# Reshaping a two-helix minibinder for a bacterial folate enzyme

The target was 5-formyltetrahydrofolate cyclo-ligase from Acetobacteraceae, an enzyme of folate metabolism; the sequence used may be one domain of it. Every structure and every binding outcome described here was computed, not measured, and any of them may be mistaken.

Target sequence: MDPTVNAWRKAQRTQLLGQRQSLSPDDRLRAAEVIGEQLSAIVAANGIVSVGLYWPIKQEISLLAWANELAGERNVVLCLPVVVTPKEPLEYWRWTQGEPLARGIWNIPVPAERDVVLPDLMLAPVVGFDRANYRLGYGGGYFDRTLASLRRRPMVVGIGYAFSALETIFPQTHDIPMDAVLTDTPMPLEQP

Starting minibinder: MSKDAYEQIERWHEEDMAEVRADMQRELDRNGGKLTERDLAYFEEEFAKVEQLKQSFLENESR

Predicted starting complex, target first:
């Protein structure tokens, strides 16, 4: 990693996380609603049968209510990302609402039992994203390592706020772009 | 059940609760010391999620 790019990314994360903390409850709930509607359309249009969620931390957009409703209405498997070994690719473990959780690395809740699933659709929370759909995350490199390790690439959809859009994150050789980014400022969808 | 495990669960719980309180305080500060009825419902849900997590961890530890 270019040290100048690394320092720049750190500064951007700090600024964007501060903006995220300043959002009202109404803004956060509206973002989740808007993004959930777009995700439901994607799931239906692409025949998605497994969704890699994330447990929301640090005022990330919560999609748990959306996912629970989706699983109840469709036969979709939910799974959560797990850091099994630091600096190694993530695994996704099956999880259904109400099933036991344990505290994973960095205190992130994870399923209590290891049942590895390959998601068709991977939801990736972003601190920022750029015009070419590169993700600015928390800086651990797990997103790119995980995508590089998968034998079948999922559809990858970034989840973030519109203010998190950047001109560039200065993508490096190992960075992998997302397929789409959904924000609280949606593009209108046509009905089929 | 290990006393150390239960103490750790309590520390995590206090950290989670502190984060929600700080988040609520930021909204109070922005809003002149007031929360709307809708804001209160939002934070009540956030606190409930933290309690649910603690109960899930306690249940898992007791197995």
């Amino acid at each position: 990693m270019d040290p100048t790019v690394n320092a720049w990314r750190k500064a951007q994360r700090t600024q964007l996380l501060g903006q995220r903390q300043s959002l009202s409850p109404d803004d956060r709930l509206r973002a989740a609603e808007v993004i959930g509607e777009q995700l439901s359309a994607i799931v239906a249009a692409n025949g998605i049968v497994s969704v890699g969620l994330y447990w929301p931390i640090k005022q990330e957009i919560s999609l748990l209510a959306w996912a629970n409703e989706l699983a109840g209405e469709r036969n979709v498997v939910l799974c959560l990302p797990v850091v099994v070994t630091p600096k190694e690719p993530l695994e996704y473990w099956r999880w259904t609402q109400g099933e036991p959780l344990a505290r994973g690395i960095w205190n992130i809740p994870v399923p209590a039992e290891r049942d590895v699933v390959l998601p068709d659709l991977m939801l990736a929370p972003v601190v920022g994203f750029d015009r070419a759909n590169y993700r600015l995350g928390y800086g651990g490199g797990y997103f790119d390592r995980t995508l590089a390790s998968l034998r079948r690439r999922p559809m990858v959809v970034g989840i973030g706020y519109a203010f998190s859009a950047l001109e560039t994150i200065f993508p490096q050789t190992h960075d992998i772009p997302m397929d789409a980014v959904l924000t609280d400022t949606p593009m209108p969808l046509e009905q089929p | 059940m290990s006393k150390d495990a239960y103490e750790q669960i309590e520390r995590w719980h206090e950290e989670d609760m502190a984060e929600v309180r700080a988040d609520m305080q930021r909204e109070l500060d922005r809003n002149g010391g007031k929360l709307t009825e809708r804001d209160l419902a939002y934070f009540e849900e956030e606190f409930a999620k933290v309690e649910q997590l603690k109960q899930s961890f306690l249940e898992n530890e007791s197995r």

The starting design, the first current lead, laid two helices against the target. In helix 1, binder Trp12 and Asp16 met target Arg103, Asp23 paired with target Arg28, and Glu27 and Arg30 lay along the loop around target Ser24. In helix 2, Arg38, Tyr42 and Phe43 covered the stretch from target Pro25 to Leu29. Further along, Leu53 rested on target Trp55 and Pro109, while Ser56 and Phe57 reached the strand at Leu101 to Arg103. At the tail, Arg63 formed a salt bridge with target Glu113.

## Y42N

The first mutation replaced Tyr42, in helix 2. Its ring rested on target Pro25 and Leu29, and it hydrogen-bonded to target Arg28. Against the current lead, the Y42N mutant lost on predicted affinity, by a plain margin, and was dropped. The model gave no dependable placement for Asn42, so no new contacts could be read. Asparagine is smaller and has no aromatic ring, which probably left Pro25 and Leu29 poorly covered.

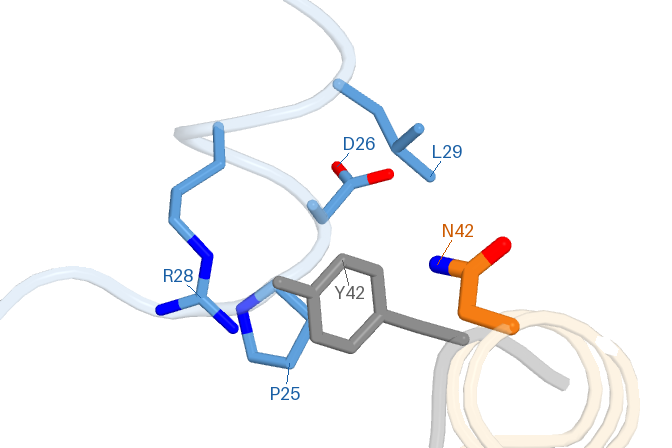
Y42N beside target Pro25, Asp26, Arg28 and Leu29, with the old side chain in gray, the new one in orange and the target's residues in blue. The close-ups each come from a single predicted structure, whose polar contacts are dashed; a bond that most other predictions lack is treated as absent in the text.

## R26D and F43R

Two mutations came together on the same lead. Arg26, in helix 1, lay against target Gln21; Phe43, in helix 2, lay against target Pro25. With R26D and F43R in place, binding to the target dropped sharply, according to the model, and the lead stayed as it was. Neither new side chain could be placed with confidence. Swapping an aromatic ring for a charged chain beside a proline may have cost greasy contact, but the pair does not show which mutation did the harm.

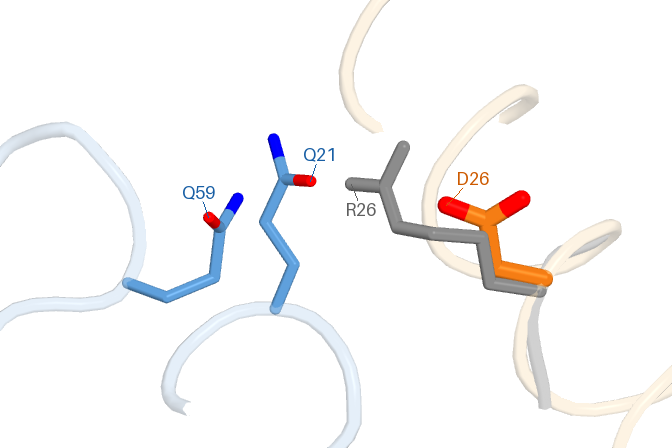
R26D laid onto the earlier design's pose, near target Gln21 and Gln59.

## R30A and R38Q

This mutant altered two arginines. Arg30, in helix 1, hydrogen-bonded to the backbone of target Ser22 and Leu23 and touched Ser24. Arg38, in helix 2, formed a salt bridge with target Asp26. Binding was expected to fall far below that of the current lead, which was kept. No reliable pose emerged. Alanine cannot make the side-chain hydrogen bonds of Arg30, and uncharged glutamine cannot form a salt bridge, so either loss, or both, may have contributed.

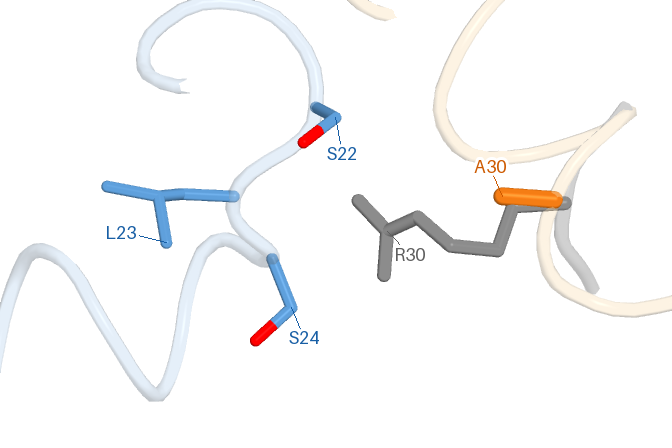
R30A laid onto the earlier design's pose, near target Ser22, Leu23 and Ser24.

## R38I and F43E

Here Arg38, the partner of target Asp26, became isoleucine, and Phe43, which covered target Pro25, became glutamate. Against the current lead, this mutant lost heavily on predicted affinity and was set aside. Again the model offered no trustworthy contacts. The likely problem was a mismatch of chemistry: an uncharged chain facing an aspartate, and a negative one replacing a ring at a proline. The two effects cannot be separated.

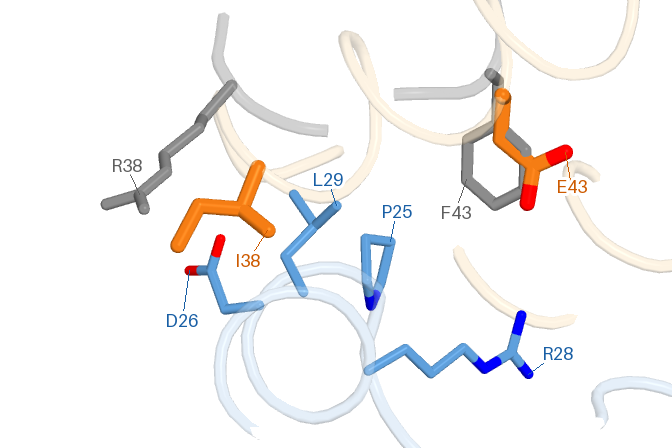
R38I and F43E laid onto the earlier design's pose, near target Pro25, Asp26, Arg28 and Leu29.

## E27Q and E59A

Glu27, in helix 1, sat against target Ser24 and Pro25. Glu59, late in helix 2, had no steady contact with the target. With both mutated, binding rose in the model's prediction, by a plain margin, and the double mutant became the current lead. Gln27 kept the contacts of Glu27, and Ala59 still made none. Nearby, Arg30 shifted, gaining a hydrogen bond to the backbone of target Gln21. Removing two negative charges may have helped, though the contacts do not say which change mattered.

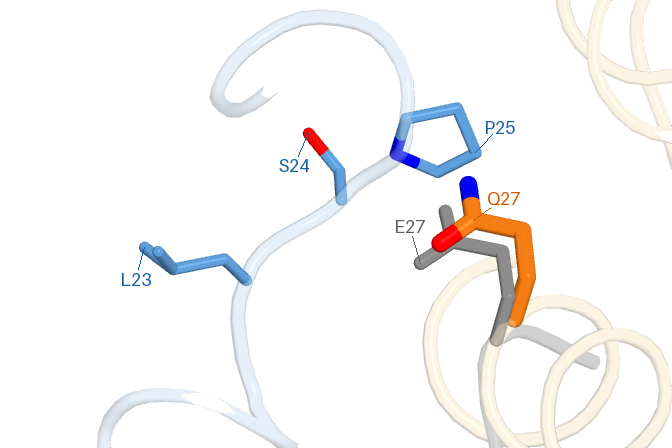
E27Q beside target Leu23, Ser24 and Pro25.

## Q55E and F57Y

Both mutations fell in helix 2. Gln55 had no steady target contact, while Phe57 covered target Leu101, Ala102 and Arg103. Binding was expected to decrease relative to the current lead, by a plain margin, so neither mutation was carried forward. Tyr57 kept all three contacts and Glu55 gained none, but neighboring Ser56 gave up its hydrogen bond to the backbone of Leu101. That lost bond may explain part of the drop; the pair leaves the blame undivided.

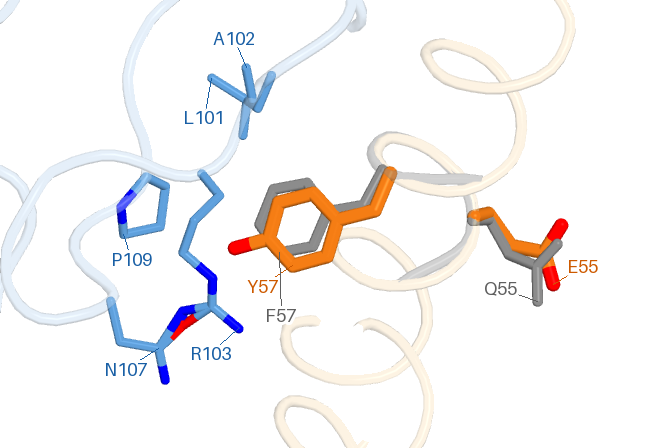
Q55E and F57Y near target Leu101, Ala102, Arg103, Asn107 and Pro109.

## S56P and N60S

Ser56 and Asn60, one helical turn apart in helix 2, each hydrogen-bonded through its side chain to the backbone of target Leu101. Against the current lead, the S56P and N60S mutant lost on predicted affinity by a wide margin, and the lead stood. Neither residue could be placed reliably. Proline has no side-chain hydrogen-bonding group and tends to disrupt helices, so it is a plausible culprit, although N60S was not tested apart from it.

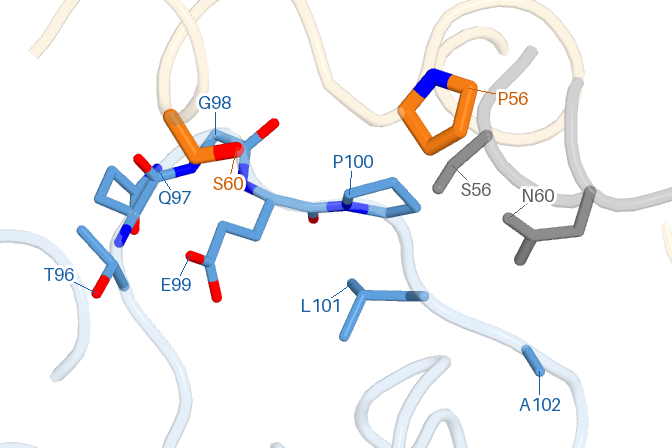
S56P and N60S laid onto the earlier design's pose, near the target stretch from Thr96 to Ala102.

## D39A

Asp39, in helix 2, only grazed target Pro25, and in the starting design it had sat near target Asp26, a like charge. With D39A, binding rose plainly in the model, and this single mutation was carried into the current lead. Ala39 now rested on Pro25, and Gln27 gained a hydrogen bond to the backbone of target Leu23, while Arg30 lost two backbone hydrogen bonds. Relief from repulsion between the two aspartates is a reasonable explanation.

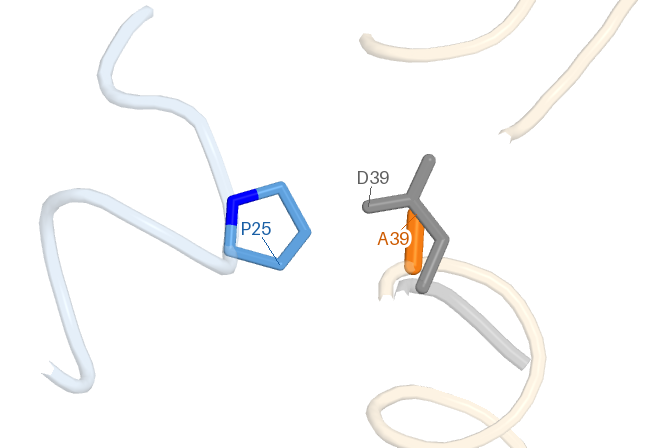
D39A beside target Pro25.

## R30N and S56P

In the new lead, Arg30 lay against target Ser22, and Ser56 still hydrogen-bonded to the backbone of target Leu101. This mutant changed both. Its binding was expected to decrease greatly relative to the current lead, which remained in place. No dependable contacts could be read for Asn30 or Pro56. Asparagine is shorter than arginine and uncharged, and proline again removed a hydrogen-bonding side chain from a helix; either could have been responsible.

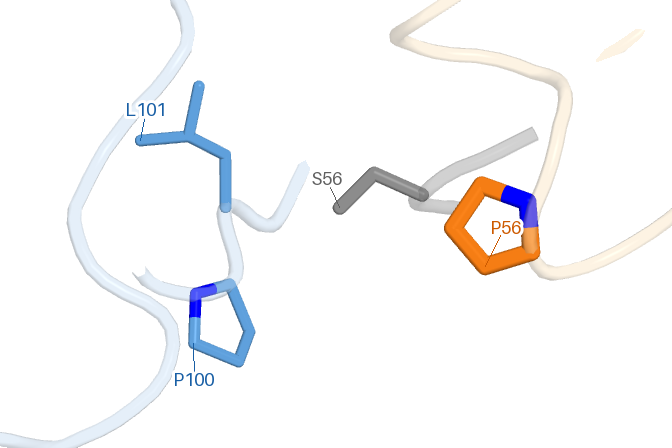
S56P laid onto the earlier design's pose, near target Pro100 and Leu101.

## S56Q and F57Y

The same serine was now changed to glutamine, alongside a second test of tyrosine at position 57, where Phe57 covered target Leu101, Ala102 and Arg103. Against the current lead, the S56Q and F57Y mutant won on predicted affinity, by a plain margin, and replaced it. Gln56 kept the hydrogen bond to the backbone of Leu101. Tyr57 kept its predecessor's contacts and added a hydrogen bond to Arg103, which a phenylalanine side chain cannot make. That bond may have helped, but the gain belongs to the pair.

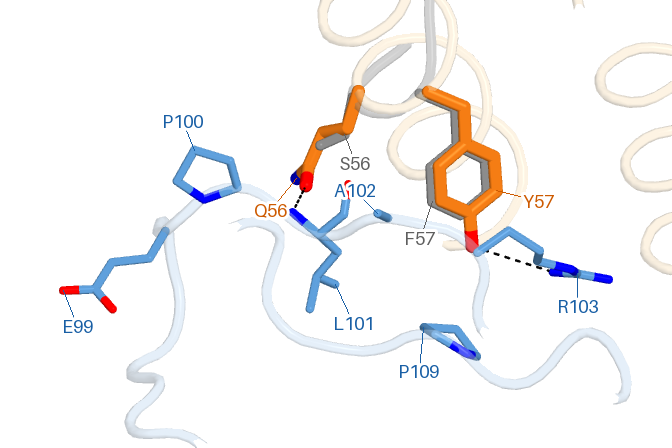
S56Q and F57Y near target Glu99, Pro100, Leu101, Ala102, Arg103 and Pro109.

## Q27L and Q56D

Gln27 hydrogen-bonded to the backbone of target Leu23 and touched Pro25; Gln56 hydrogen-bonded to the backbone of Leu101. With Q27L and Q56D, binding to the target held about steady, by the model's estimate, and the mutant was not adopted. Leu27 kept Pro25 but lost the hydrogen bond, as expected of a purely greasy side chain. Asp56 kept its bond to Leu101 and also touched Pro100. Gains and losses may have cancelled out.

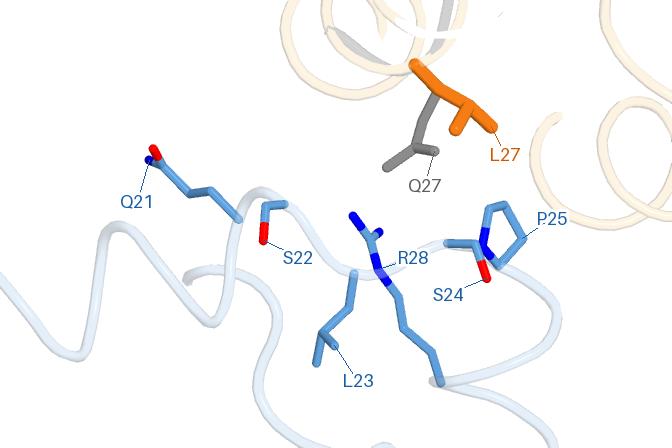
Q27L near target residues Gln21 to Pro25 and Arg28.

## L40Q

Leu40, in helix 2, had no steady contact with the target. Binding of the L40Q mutant was expected to increase plainly relative to the current lead, and the mutation was carried forward. Gln40 made no target contact either. The recorded changes lay far along the helix, where Gln56 now touched target Gly98, hydrogen-bonded to the backbone of Glu99 and made a backbone-to-backbone hydrogen bond with Leu101. How position 40 would cause this is not explained by the contacts.

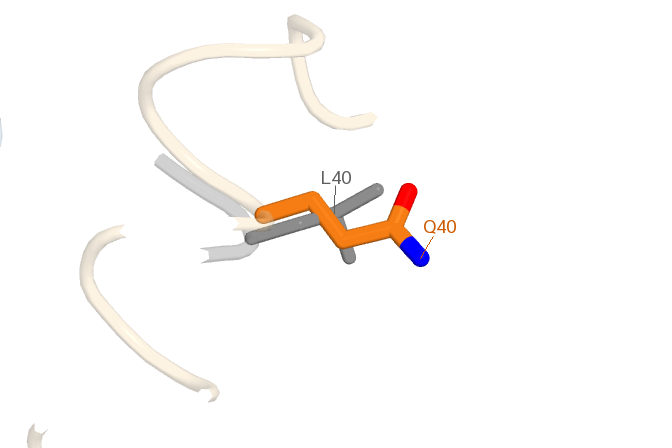
L40Q, with no target residue close enough to be drawn.

## K54M

Lys54, also in helix 2, had no steady target contact. Against the current lead, the K54M mutant lost on predicted affinity, by a plain margin, and was rejected. Met54 touched nothing on the target, but Gln56 lost its contacts with Gly98 and Glu99, keeping a side-chain hydrogen bond to the backbone of Leu101. Losing a positive charge may have mattered, yet the contacts show only this indirect disturbance.

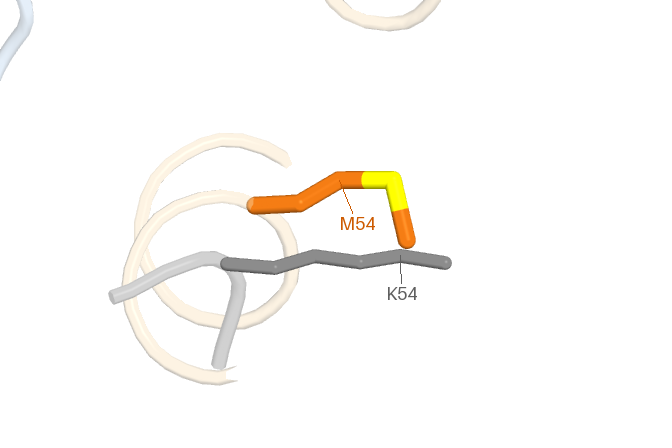
K54M, with no target residue close enough to be drawn.

## Q52R

Gln52, in the same helix, likewise had no steady target contact. With Q52R, binding was predicted to stay about level, and the current lead was retained. Arg52 found no target partner, so its added positive charge had no visible role at the interface.

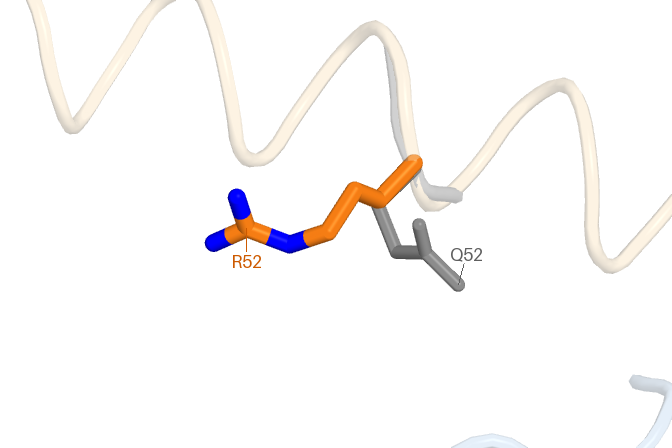
Q52R, with no target residue close enough to be drawn.

## K54M and L58F

The last mutant returned to K54M and added L58F. Neither Lys54 nor Leu58 had a steady target contact. Binding was expected to decrease greatly relative to the current lead, which therefore stood. No confident placement was available for either new side chain. K54M had already lowered predicted binding alone; the larger Phe58 may have added to the harm, but the contacts cannot confirm it.

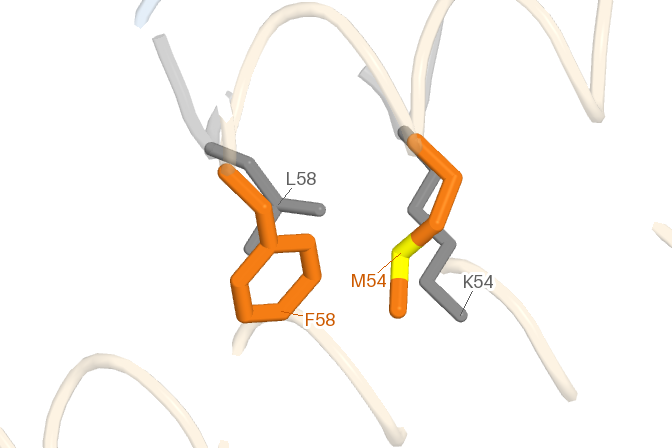
K54M and L58F laid onto the earlier design's pose, with no target residue close enough to be drawn.

## The final design

The overall best was the lead that L40Q had produced, carrying E27Q, D39A, L40Q, S56Q, F57Y and E59A. Its binding was predicted to be far better than that of the starting design.

Final minibinder: MSKDAYEQIERWHEEDMAEVRADMQRQLDRNGGKLTERAQAYFEEEFAKVEQLKQQYLANESR

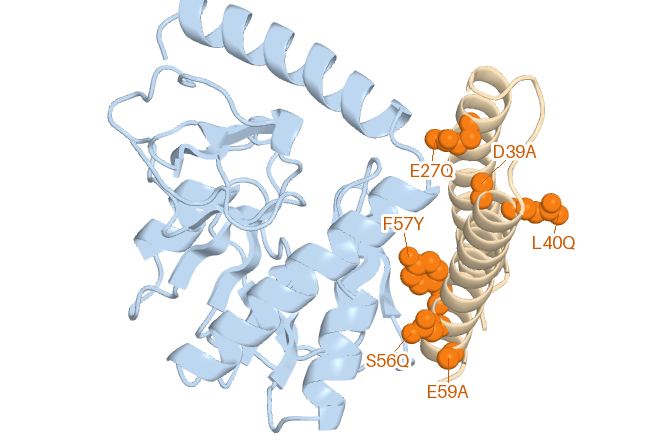
The whole final complex, with the target in pale blue, the binder in pale orange and the side chains that differ from the start as orange spheres.

## What this target wants from a binder

The predictions favor an aromatic residue at binder position 42, covering target Pro25 and Leu29 and bonding to Arg28. Phe43 also covers Pro25, and both charged replacements there appeared in much weaker pairs. Opposite target Asp26, they favor a positive charge at position 38 and no negative one at 39, where a small alanine suited Pro25. Arg30 seems worth keeping for the backbone near Ser22, though it was only changed alongside other residues.

At the target's Leu101 strand, position 56 appears to want a polar side chain that can reach the backbone: serine, glutamine and aspartate all managed this, while proline featured in two steep predicted losses. An aromatic residue suits position 57; tyrosine can add a bond to Arg103, but its value seemed to depend on its neighbors. Position 27 tolerated glutamine, and leucine in a pair that broke even.

Residues away from the target deserve care too. The predictions favor keeping Lys54 and accepting glutamine at position 40, even though neither touches the target. Trp12, Asp16, Asp23, Leu53 and Arg63 also line the modelled interface, but they were never varied, so their importance remains an inference from contacts alone.